User: The target is Mycobacterium tryptophanase, possibly just one domain: MSTSDEVTFAWALTTEAHELFTPRERAWICITLGAGDSTRVVEHLLNAIAKHELTLTDDLVDSAFDWFVGFMGTDKEPRLRALVKSLRSPPLTPPQTSADWLPRAQRVVRRVPRTR
The starting binder is an antibody Fv: VH: DVQLQESGPSLVKPSQTLSLTCSVTGDSITRSSYSWIRKFPGNRLEYMGFVSYNGNAYYNPSLKSRISITRDTSKNQYYLDLNSVTTEDTATYYCANRSGTYWGQGTLVTVSA VL: DIVLTQSPATLSVTPGNSVSLSCRASQSIDGYIHWYQQKSHESPRLLIKYVDFLQSGIPSRFSGSGSGTDFTLSINSVETEDFGMYFCQQRLRGISTFGGGTKLEIK

Predicted complex (target, then binder):
């Protein structure tokens, strides 16, 4: 993940998790990002999110894994792997049954094609 | 809960444009990236392309200029247009978010004269 | 283009036995490998992201492993509801690709 992408990711995490932080912690986030230490902010945010069991969107969980891949082979890898694996996303929905398999009455609920 | 549902014709003639709609409920399509994927007879999956959360579209090179993926954020829908179809485009078409955690039910589209 | 080769194409197993499904990439994919299950007449179901990240709600008998170009989905003590198709997917950048699938069937 590039430094520009990491800053964008840090802000997205801050937005999702802002209710977890005191005014002092929010100030630290802003100051530390402004100083260019986006890696430190991302790790701090992910630790807080994991500790409070905050559910992230699937896209943010994917971004956390993209962030982590940059640390593979470093001494941080075991700690960061455990951290990103602990993140919560919404439960998967059950697989949907094909409309062609549904009973005739249920097939009537298929959407009518629309104009654009 | 987020739900996706495909809609459109089940039969398309060769050389026509296949047009499908995916309706998304339970969240705004501007919060995620959304994909079109198809399954051919014989259980082969092909990733067709996606529209990103900011509205940019990305396409499988094998479909080149035949494919268009667009969206309408006011209707919370995104669309597939596949031009100049042949019988080889007969497949079950799925919409899904890019993360692969939400899928529609799939819709079978048969291309036949 | 990154090609994913799944083997075997069909795997017959008696319930209670353990199996491993192979996915080989034509080039290194940096751990951007995901696994799906698809049963007859159902949409695909995501099982595992990023080699070994088991998705919420997926039974713990499913696990993933591998690195570089060689990846494995393992099912410990296969249950009757596990029969169906299994696909690997790479999502390194841009457009992803799927493997050809492995059919898991009752022996």
């Amino acid at each position: 993940m590039s430094t520009s992408d990491e800053v964008t990711f840090a802000w997205a995490l801050t937005t999702e998790a802002h209710e977890l932080f005191t005014p002092r912690e929010r100030a630290w986030i802003c100051i530390t990002l402004g100083a260019g230490d986006s890696t430190r902010v991302v790790e701090h945010l992910l630790n807080a999110i994991a500790k409070h069991e905050l559910t992230l969107t699937d896209d943010l969980v994917d971004s956390a894994f993209d962030w982590f891949v940059g640390f593979m082979g470093t001494d941080k890898e075991p700690r960061l792997r455990a951290l990103v694996k602990s993140l919560r996303s919404p439960p998967l929905t059950p697989p949907q049954t094909s409309a062609d398999w549904l009973p005739r009455a249920q097939r009537v609920v298929r959407r009518v094609p629309r104009t654009r | 809960d987020v739900q996706l549902q495909e809609s459109g014709p089940s039969l398309v003639k060769p050389s026509q444009t296949l047009s499908l709609t995916c309706s998304v409920t339970g969240d705004s399509i501007t919060r995620s990236s959304y994909s079109w994927i198809r399954k051919f007879p014989g259980n082969r999956l092909e990733y067709m392309g996606f529209v990103s959360y900011n509205g940019n579209a990305y396409y499988n090179p094998s479909l080149k200029s035949r494919i268009s993926i667009t969206r309408d954020t006011s209707k919370n829908q995104y669309y597939l247009d596949l031009n100049s179809v042949t019988t080889e485009d007969t497949a079950t078409y799925y919409c899904a978010n890019r993360s692969g955690t939400y899928w529609g039910q799939g819709t079978l589209v048969t291309v036949s004269a | 283009d990154i090609v994913l080769t799944q083997s075997p194409a069909t795997l017959s197993v008696t319930p209670g036995n353990s199996v491993s499904l192979s996915c080989r990439a034509s080039q290194s994919i940096d751990g951007y490998i995901h696994w799906y299950q698809q049963k007859s007449h159902e949409s695909p179901r995501l099982l595992i992201k990023y080699v070994d990240f088991l998705q919420s709600g997926i039974p713990s008998r499913f696990s993933g492993s591998g690195s570089g170009t060689d990846f494995t989905l393992s099912i410990n003590s296969v249950e009757t509801e596990d029969f169906g198709m299994y696909f690997c997917q790479q999502r390194l950048r841009g457009i992803s690709t799927f493997g050809g699938g492995t059919k898991l069937e009752i022996k």
Where does it sit?

Advisor: Against a helical surface of the target, including the acidic stretch from Asp58 to Asp66, and along the loop from Pro91 to Ser98. All structures and binding changes here are computed, with no measurement to confirm them. Numbering is sequential along each chain. Binder residues are labelled heavy or light, and the rest are the target's. Each variant is compared with the reference, the best design so far.

User: Does light Asp52Ser weaken binding?

Advisor: Yes, it is predicted to. Light Asp52, in CDR-L2, forms a salt bridge with Arg81, which neutral serine cannot do. The variant has no reliable pose, so blaming that loss is an inference.

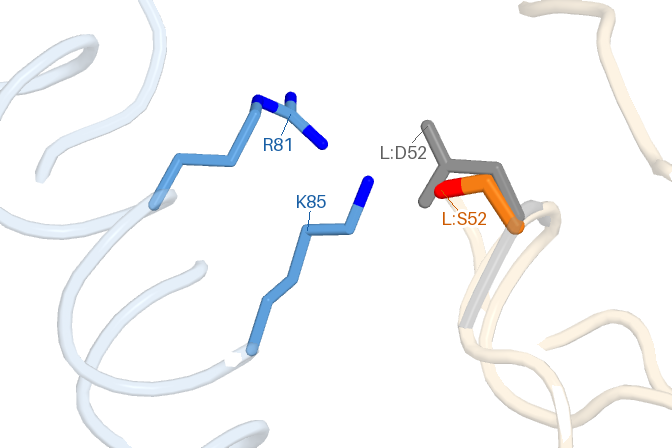
Light Asp52Ser overlaid on the reference pose near Arg81 and Lys85, with the old side chain gray, the new one orange and target residues blue. Throughout, dashed lines are the polar contacts of just the one model drawn; a bond that most other predictions lack is treated as absent in the text.

User: Characterise the outcome of heavy Tyr102Asn.

Advisor: Predicted binding improves, making this the reference. In CDR-H3, the tyrosine only rests against Thr93, while the smaller amide also hydrogen-bonds to it. The pose shifts: heavy Thr101 leaves Asp58 for a backbone bond with Thr93, and heavy Ser32 and Ser99 bond to Asp58. The benefit may come from this whole rearrangement.

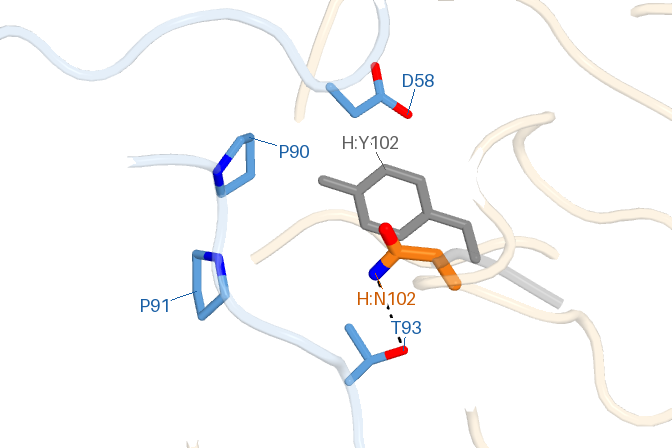
Heavy Tyr102Asn with Asp58, Pro90, Pro91 and Thr93.

User: Is heavy Ser32Asn likely to strengthen binding?

Advisor: Yes, likely, and it joins heavy Asn102 in the reference. The CDR-H1 serine hydrogen-bonds to Asp58. Asparagine reaches further, bonding to the backbone of Asp58 and Asp59 and packing against both, which apparently outweighs heavy Ser99 losing its bond to Asp58.

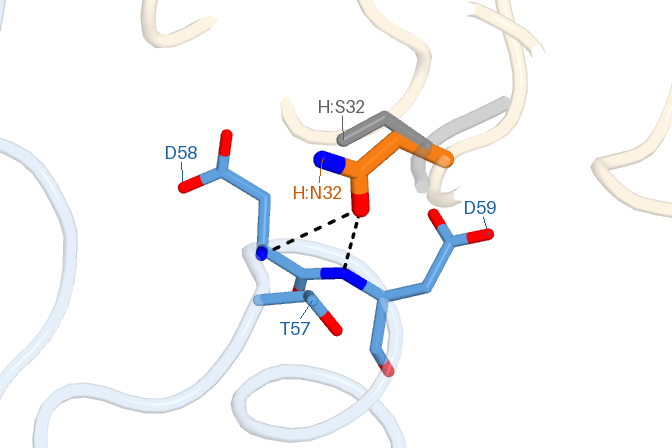
Heavy Ser32Asn beside Thr57, Asp58 and Asp59.

User: True or false: light Tyr32Ile boosts affinity.

Advisor: False; predicted affinity stays about level, so the reference stands. This CDR-L1 tyrosine hydrogen-bonds to Asp66 and lies against it and Val69. Isoleucine only grazes them, but light Tyr50 gains a hydrogen bond and light Arg91 a salt bridge to Asp66, perhaps compensating.

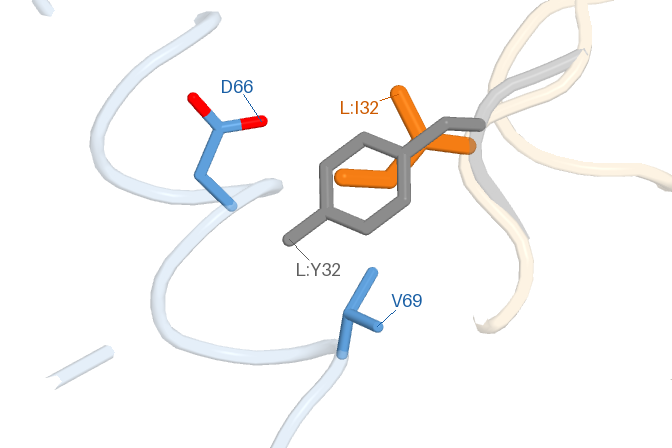
Light Tyr32Ile with Asp66 and Val69.

User: Does light Tyr50Leu make a weaker binder?

Advisor: Yes, much weaker in the prediction. Light Tyr50, in CDR-L2, hydrogen-bonds to the backbone of Asp62 and covers Phe65 and Val69. Leucine, lacking the ring and hydroxyl, keeps only Phe65. Light Tyr32 also loses Asp66, and light Phe53 loses Val84. New bonds to Asp58 and Asp62 elsewhere seem insufficient to compensate.

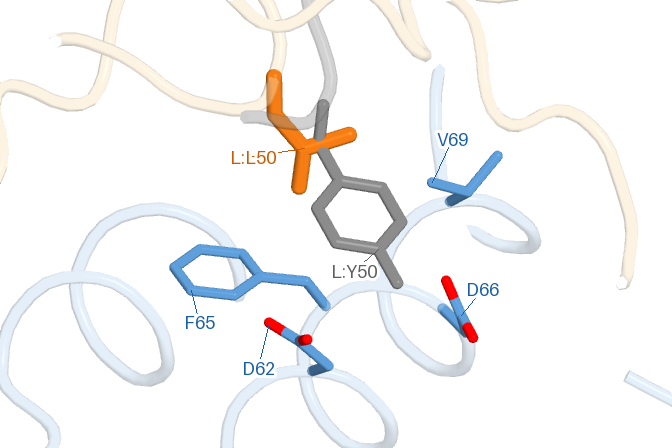
Light Tyr50Leu among Asp62, Phe65, Asp66 and Val69.

User: How does light Tyr50Trp fare?

Advisor: Predicted binding is impaired. Tryptophan spreads over Asp62, Phe65, Asp66 and Val69, but the backbone hydrogen bond is gone. This suggests that extra aromatic surface cannot replace a well-placed hydroxyl.

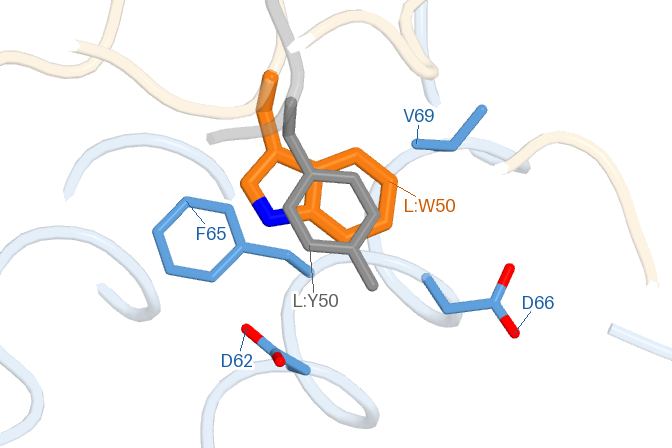
Light Tyr50Trp among Asp62, Phe65, Asp66 and Val69.

User: Is light Tyr32Glu likely to tighten binding?

Advisor: No, it probably weakens it greatly. The tyrosine's hydrogen bond and packing give way to a negative charge close to Asp66. Since isoleucine is tolerated here, repulsion is a likelier cause than the missing ring.

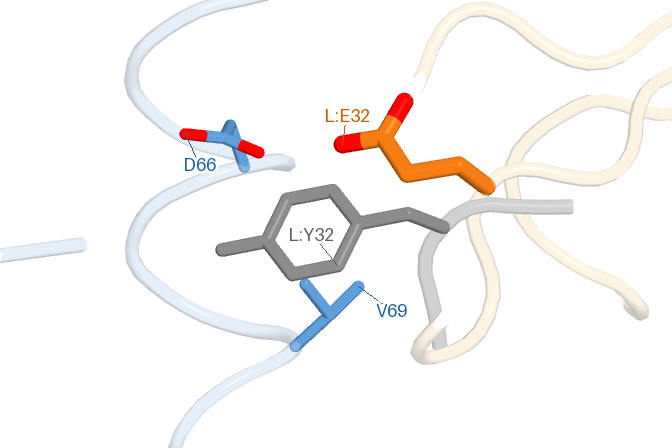
Light Tyr32Glu with Asp66 and Val69.

User: True or false: heavy Asn97Arg raises affinity.

Advisor: False; computed affinity falls sharply. The CDR-H3 asparagine hydrogen-bonds to Asp58. Arginine packs against that residue and forms a salt bridge, while heavy Ser99 and Thr101 also bond to it. These contacts don't explain the drop, though arginine may be too bulky here.

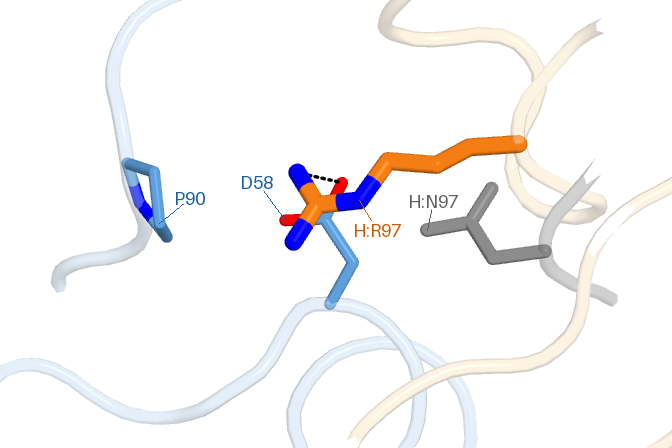
Heavy Asn97Arg near Asp58 and Pro90.

User: Does light Phe53Glu weaken the interaction?

Advisor: Yes, the predicted loss is large. This CDR-L2 ring nestles among Phe65, Phe68, Arg81, Val84 and Lys85. Glutamate yields no dependable pose. Presumably a carboxylate suits this largely hydrophobic patch poorly, despite the two basic residues.

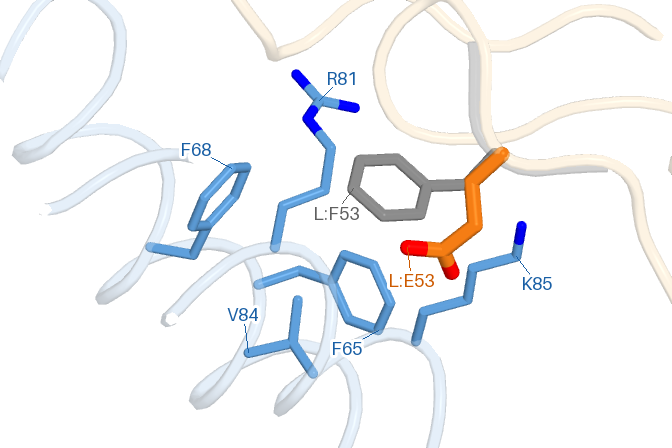
Light Phe53Glu overlaid on the reference pose, with Phe65, Phe68, Arg81, Val84 and Lys85.

User: Characterise the effect of light Tyr50Arg.

Advisor: Modelled binding is severely impaired, and the pose is uncertain. Acidic neighbours might seem to invite arginine, but all three substitutions suggest this position needs both tyrosine's ring against Phe65 and Val69 and its bond to the Asp62 backbone.

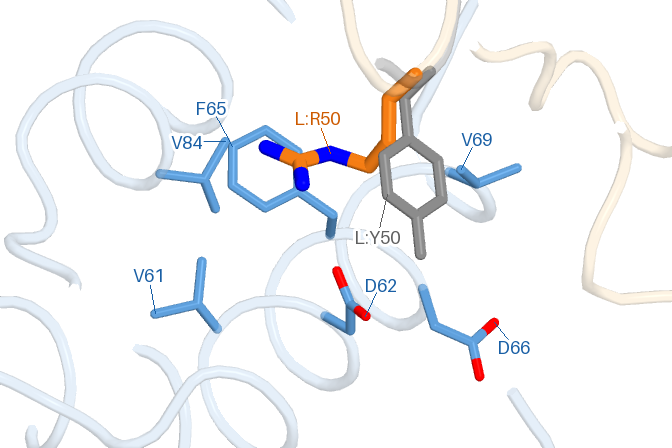
Light Tyr50Arg overlaid on the reference pose, near Asp62, Phe65, Asp66 and Val69.

User: Is light Asp30Gly likely to help binding?

Advisor: No, it is probably neutral and is not kept. The CDR-L1 aspartate just brushes Val69, and glycine makes no lasting contact, so there seems little to lose.

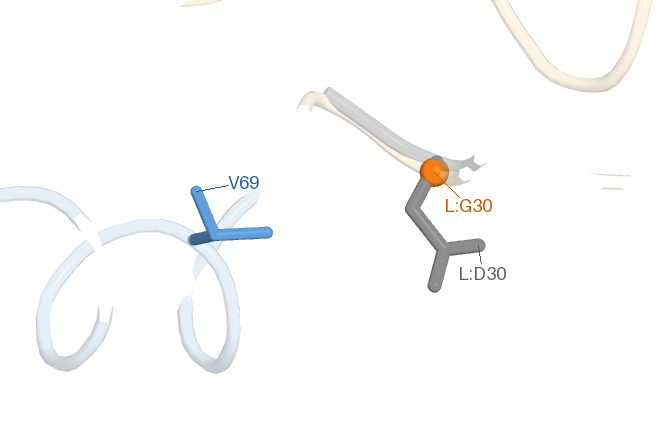
Light Asp30Gly near Val69.

User: True or false: light Asp52Tyr increases affinity.

Advisor: False; predicted affinity goes down. Tyrosine trades the Arg81 salt bridge for packing against Met72 and Arg81 and a hydrogen bond to Glu77. The pose shifts, costing heavy Leu4 its bond to Gln96 and heavy Thr101 its hold on Leu92 and Thr93. Together with the serine variant, this suggests the negative charge matters.

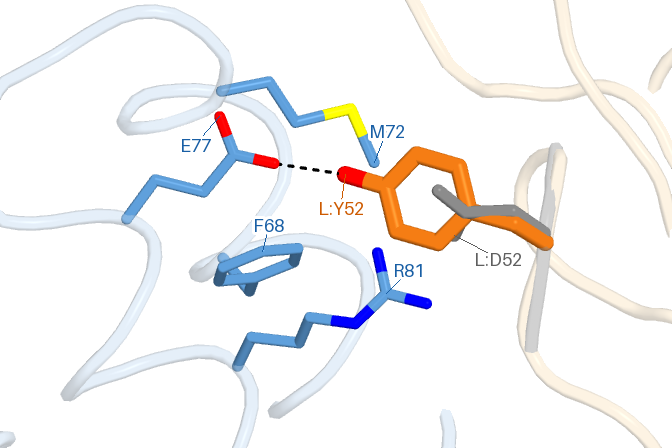
Light Asp52Tyr near Phe68, Met72, Glu77 and Arg81, with the old binder overlaid on the new pose.

User: Does heavy Arg31Lys reduce binding?

Advisor: No, predicted binding is essentially unchanged, and the arginine stays. In CDR-H1 it forms a salt bridge with Glu16 and rests on Thr57, whereas lysine only skims Thr57 and Asp59. Elsewhere, light His41 gains a bond to Trp101 and heavy Gln105 loses Ala99. This salt bridge appears dispensable.

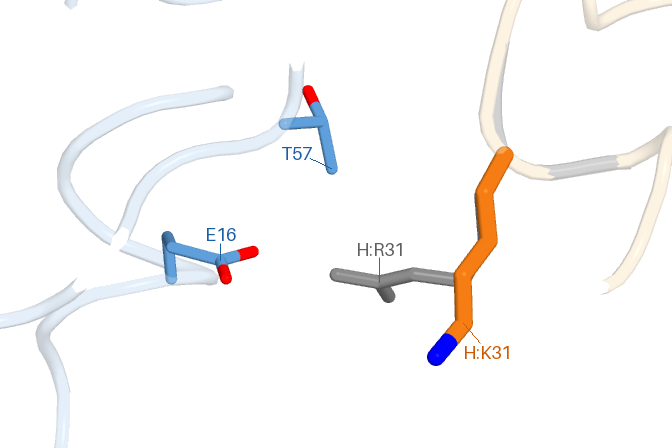
Heavy Arg31Lys with Glu16 and Thr57.

User: What is the outcome of light Gln55Leu?

Advisor: Computed binding is about the same, so the reference holds. The CDR-L2 glutamine packs against Leu92, while leucine hardly reaches it. Added hydrophobicity presumably brings little without a close fit.

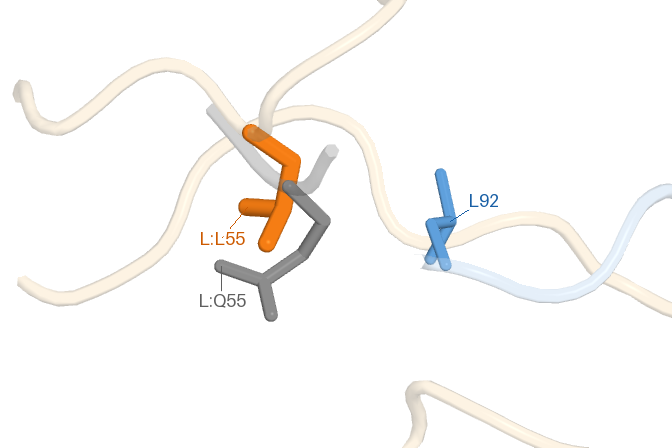
Light Gln55Leu beside Leu92.

User: Is heavy Thr101Tyr likely to strengthen binding?

Advisor: No, it probably weakens it. Tyrosine keeps this CDR-H3 threonine's packing on Leu92 and backbone bond with Thr93, and adds contact with Asp58. No lost contact accounts for the result; a large ring may crowd the space.

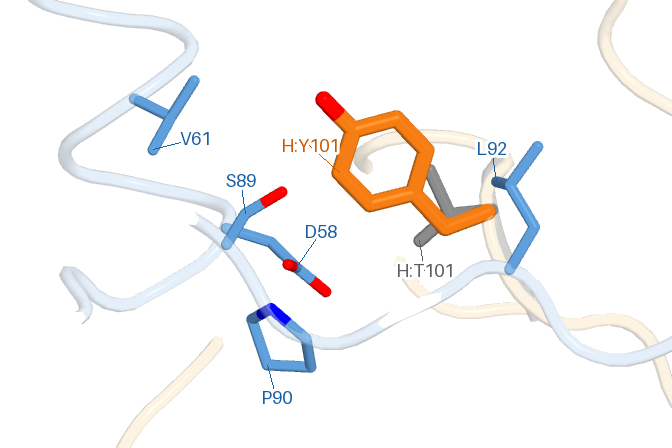
Heavy Thr101Tyr with Asp58, Val61, Pro90 and Leu92.

User: True or false: light Tyr32Lys boosts affinity.

Advisor: True, predicted affinity rises, and this becomes the reference. Lysine keeps the packing against Asp66 and Val69 but loses the hydrogen bond. Light Tyr50 gains contact with Asp66, and light His41 bonds to Trp101. The lysine shows no salt bridge, yet a favorable charge near Asp66 would fit the order here: lysine ahead, tyrosine and isoleucine level, glutamate far behind.

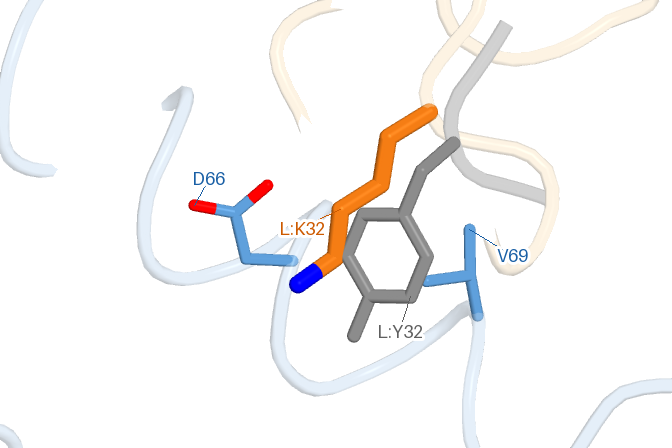
Light Tyr32Lys with Asp66 and Val69.

User: Which design is best overall?

Advisor: The one combining heavy Tyr102Asn, heavy Ser32Asn and light Tyr32Lys: VH: DVQLQESGPSLVKPSQTLSLTCSVTGDSITRNSYSWIRKFPGNRLEYMGFVSYNGNAYYNPSLKSRISITRDTSKNQYYLDLNSVTTEDTATYYCANRSGTNWGQGTLVTVSA VL: DIVLTQSPATLSVTPGNSVSLSCRASQSIDGKIHWYQQKSHESPRLLIKYVDFLQSGIPSRFSGSGSGTDFTLSINSVETEDFGMYFCQQRLRGISTFGGGTKLEIK
It is predicted to bind far better than the start, with a confidently modelled interface.

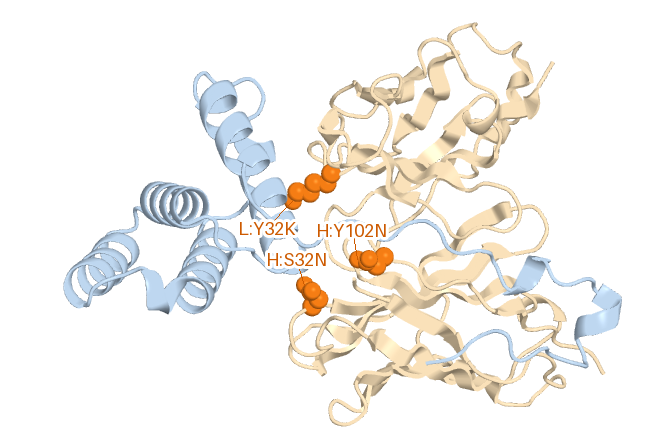
The final complex, with the target pale blue, the binder pale orange and the mutated side chains as orange spheres.

User: What does this target want from a binder?

Advisor: On the light chain, the predictions favor Tyr50 and Phe53 over the hydrophobic patch around target Phe65, Asp52 paired with target Arg81, and Lys32 near target Asp66. On the heavy chain they favor compact polar side chains: Asn32 and Asn97 at target Asp58, and Thr101 and Asn102 along target Leu92 and Thr93. Framework residues also hold the target from Pro95 to Trp101, though no variant tests them. Light positions 30 and 55 and heavy 31 tolerate the changes tried.

The predictions disfavor acids at light 32 or 53, replacing light Tyr50, removing the charge at light 52, and bulk at heavy 97 or 101, even when it adds contacts.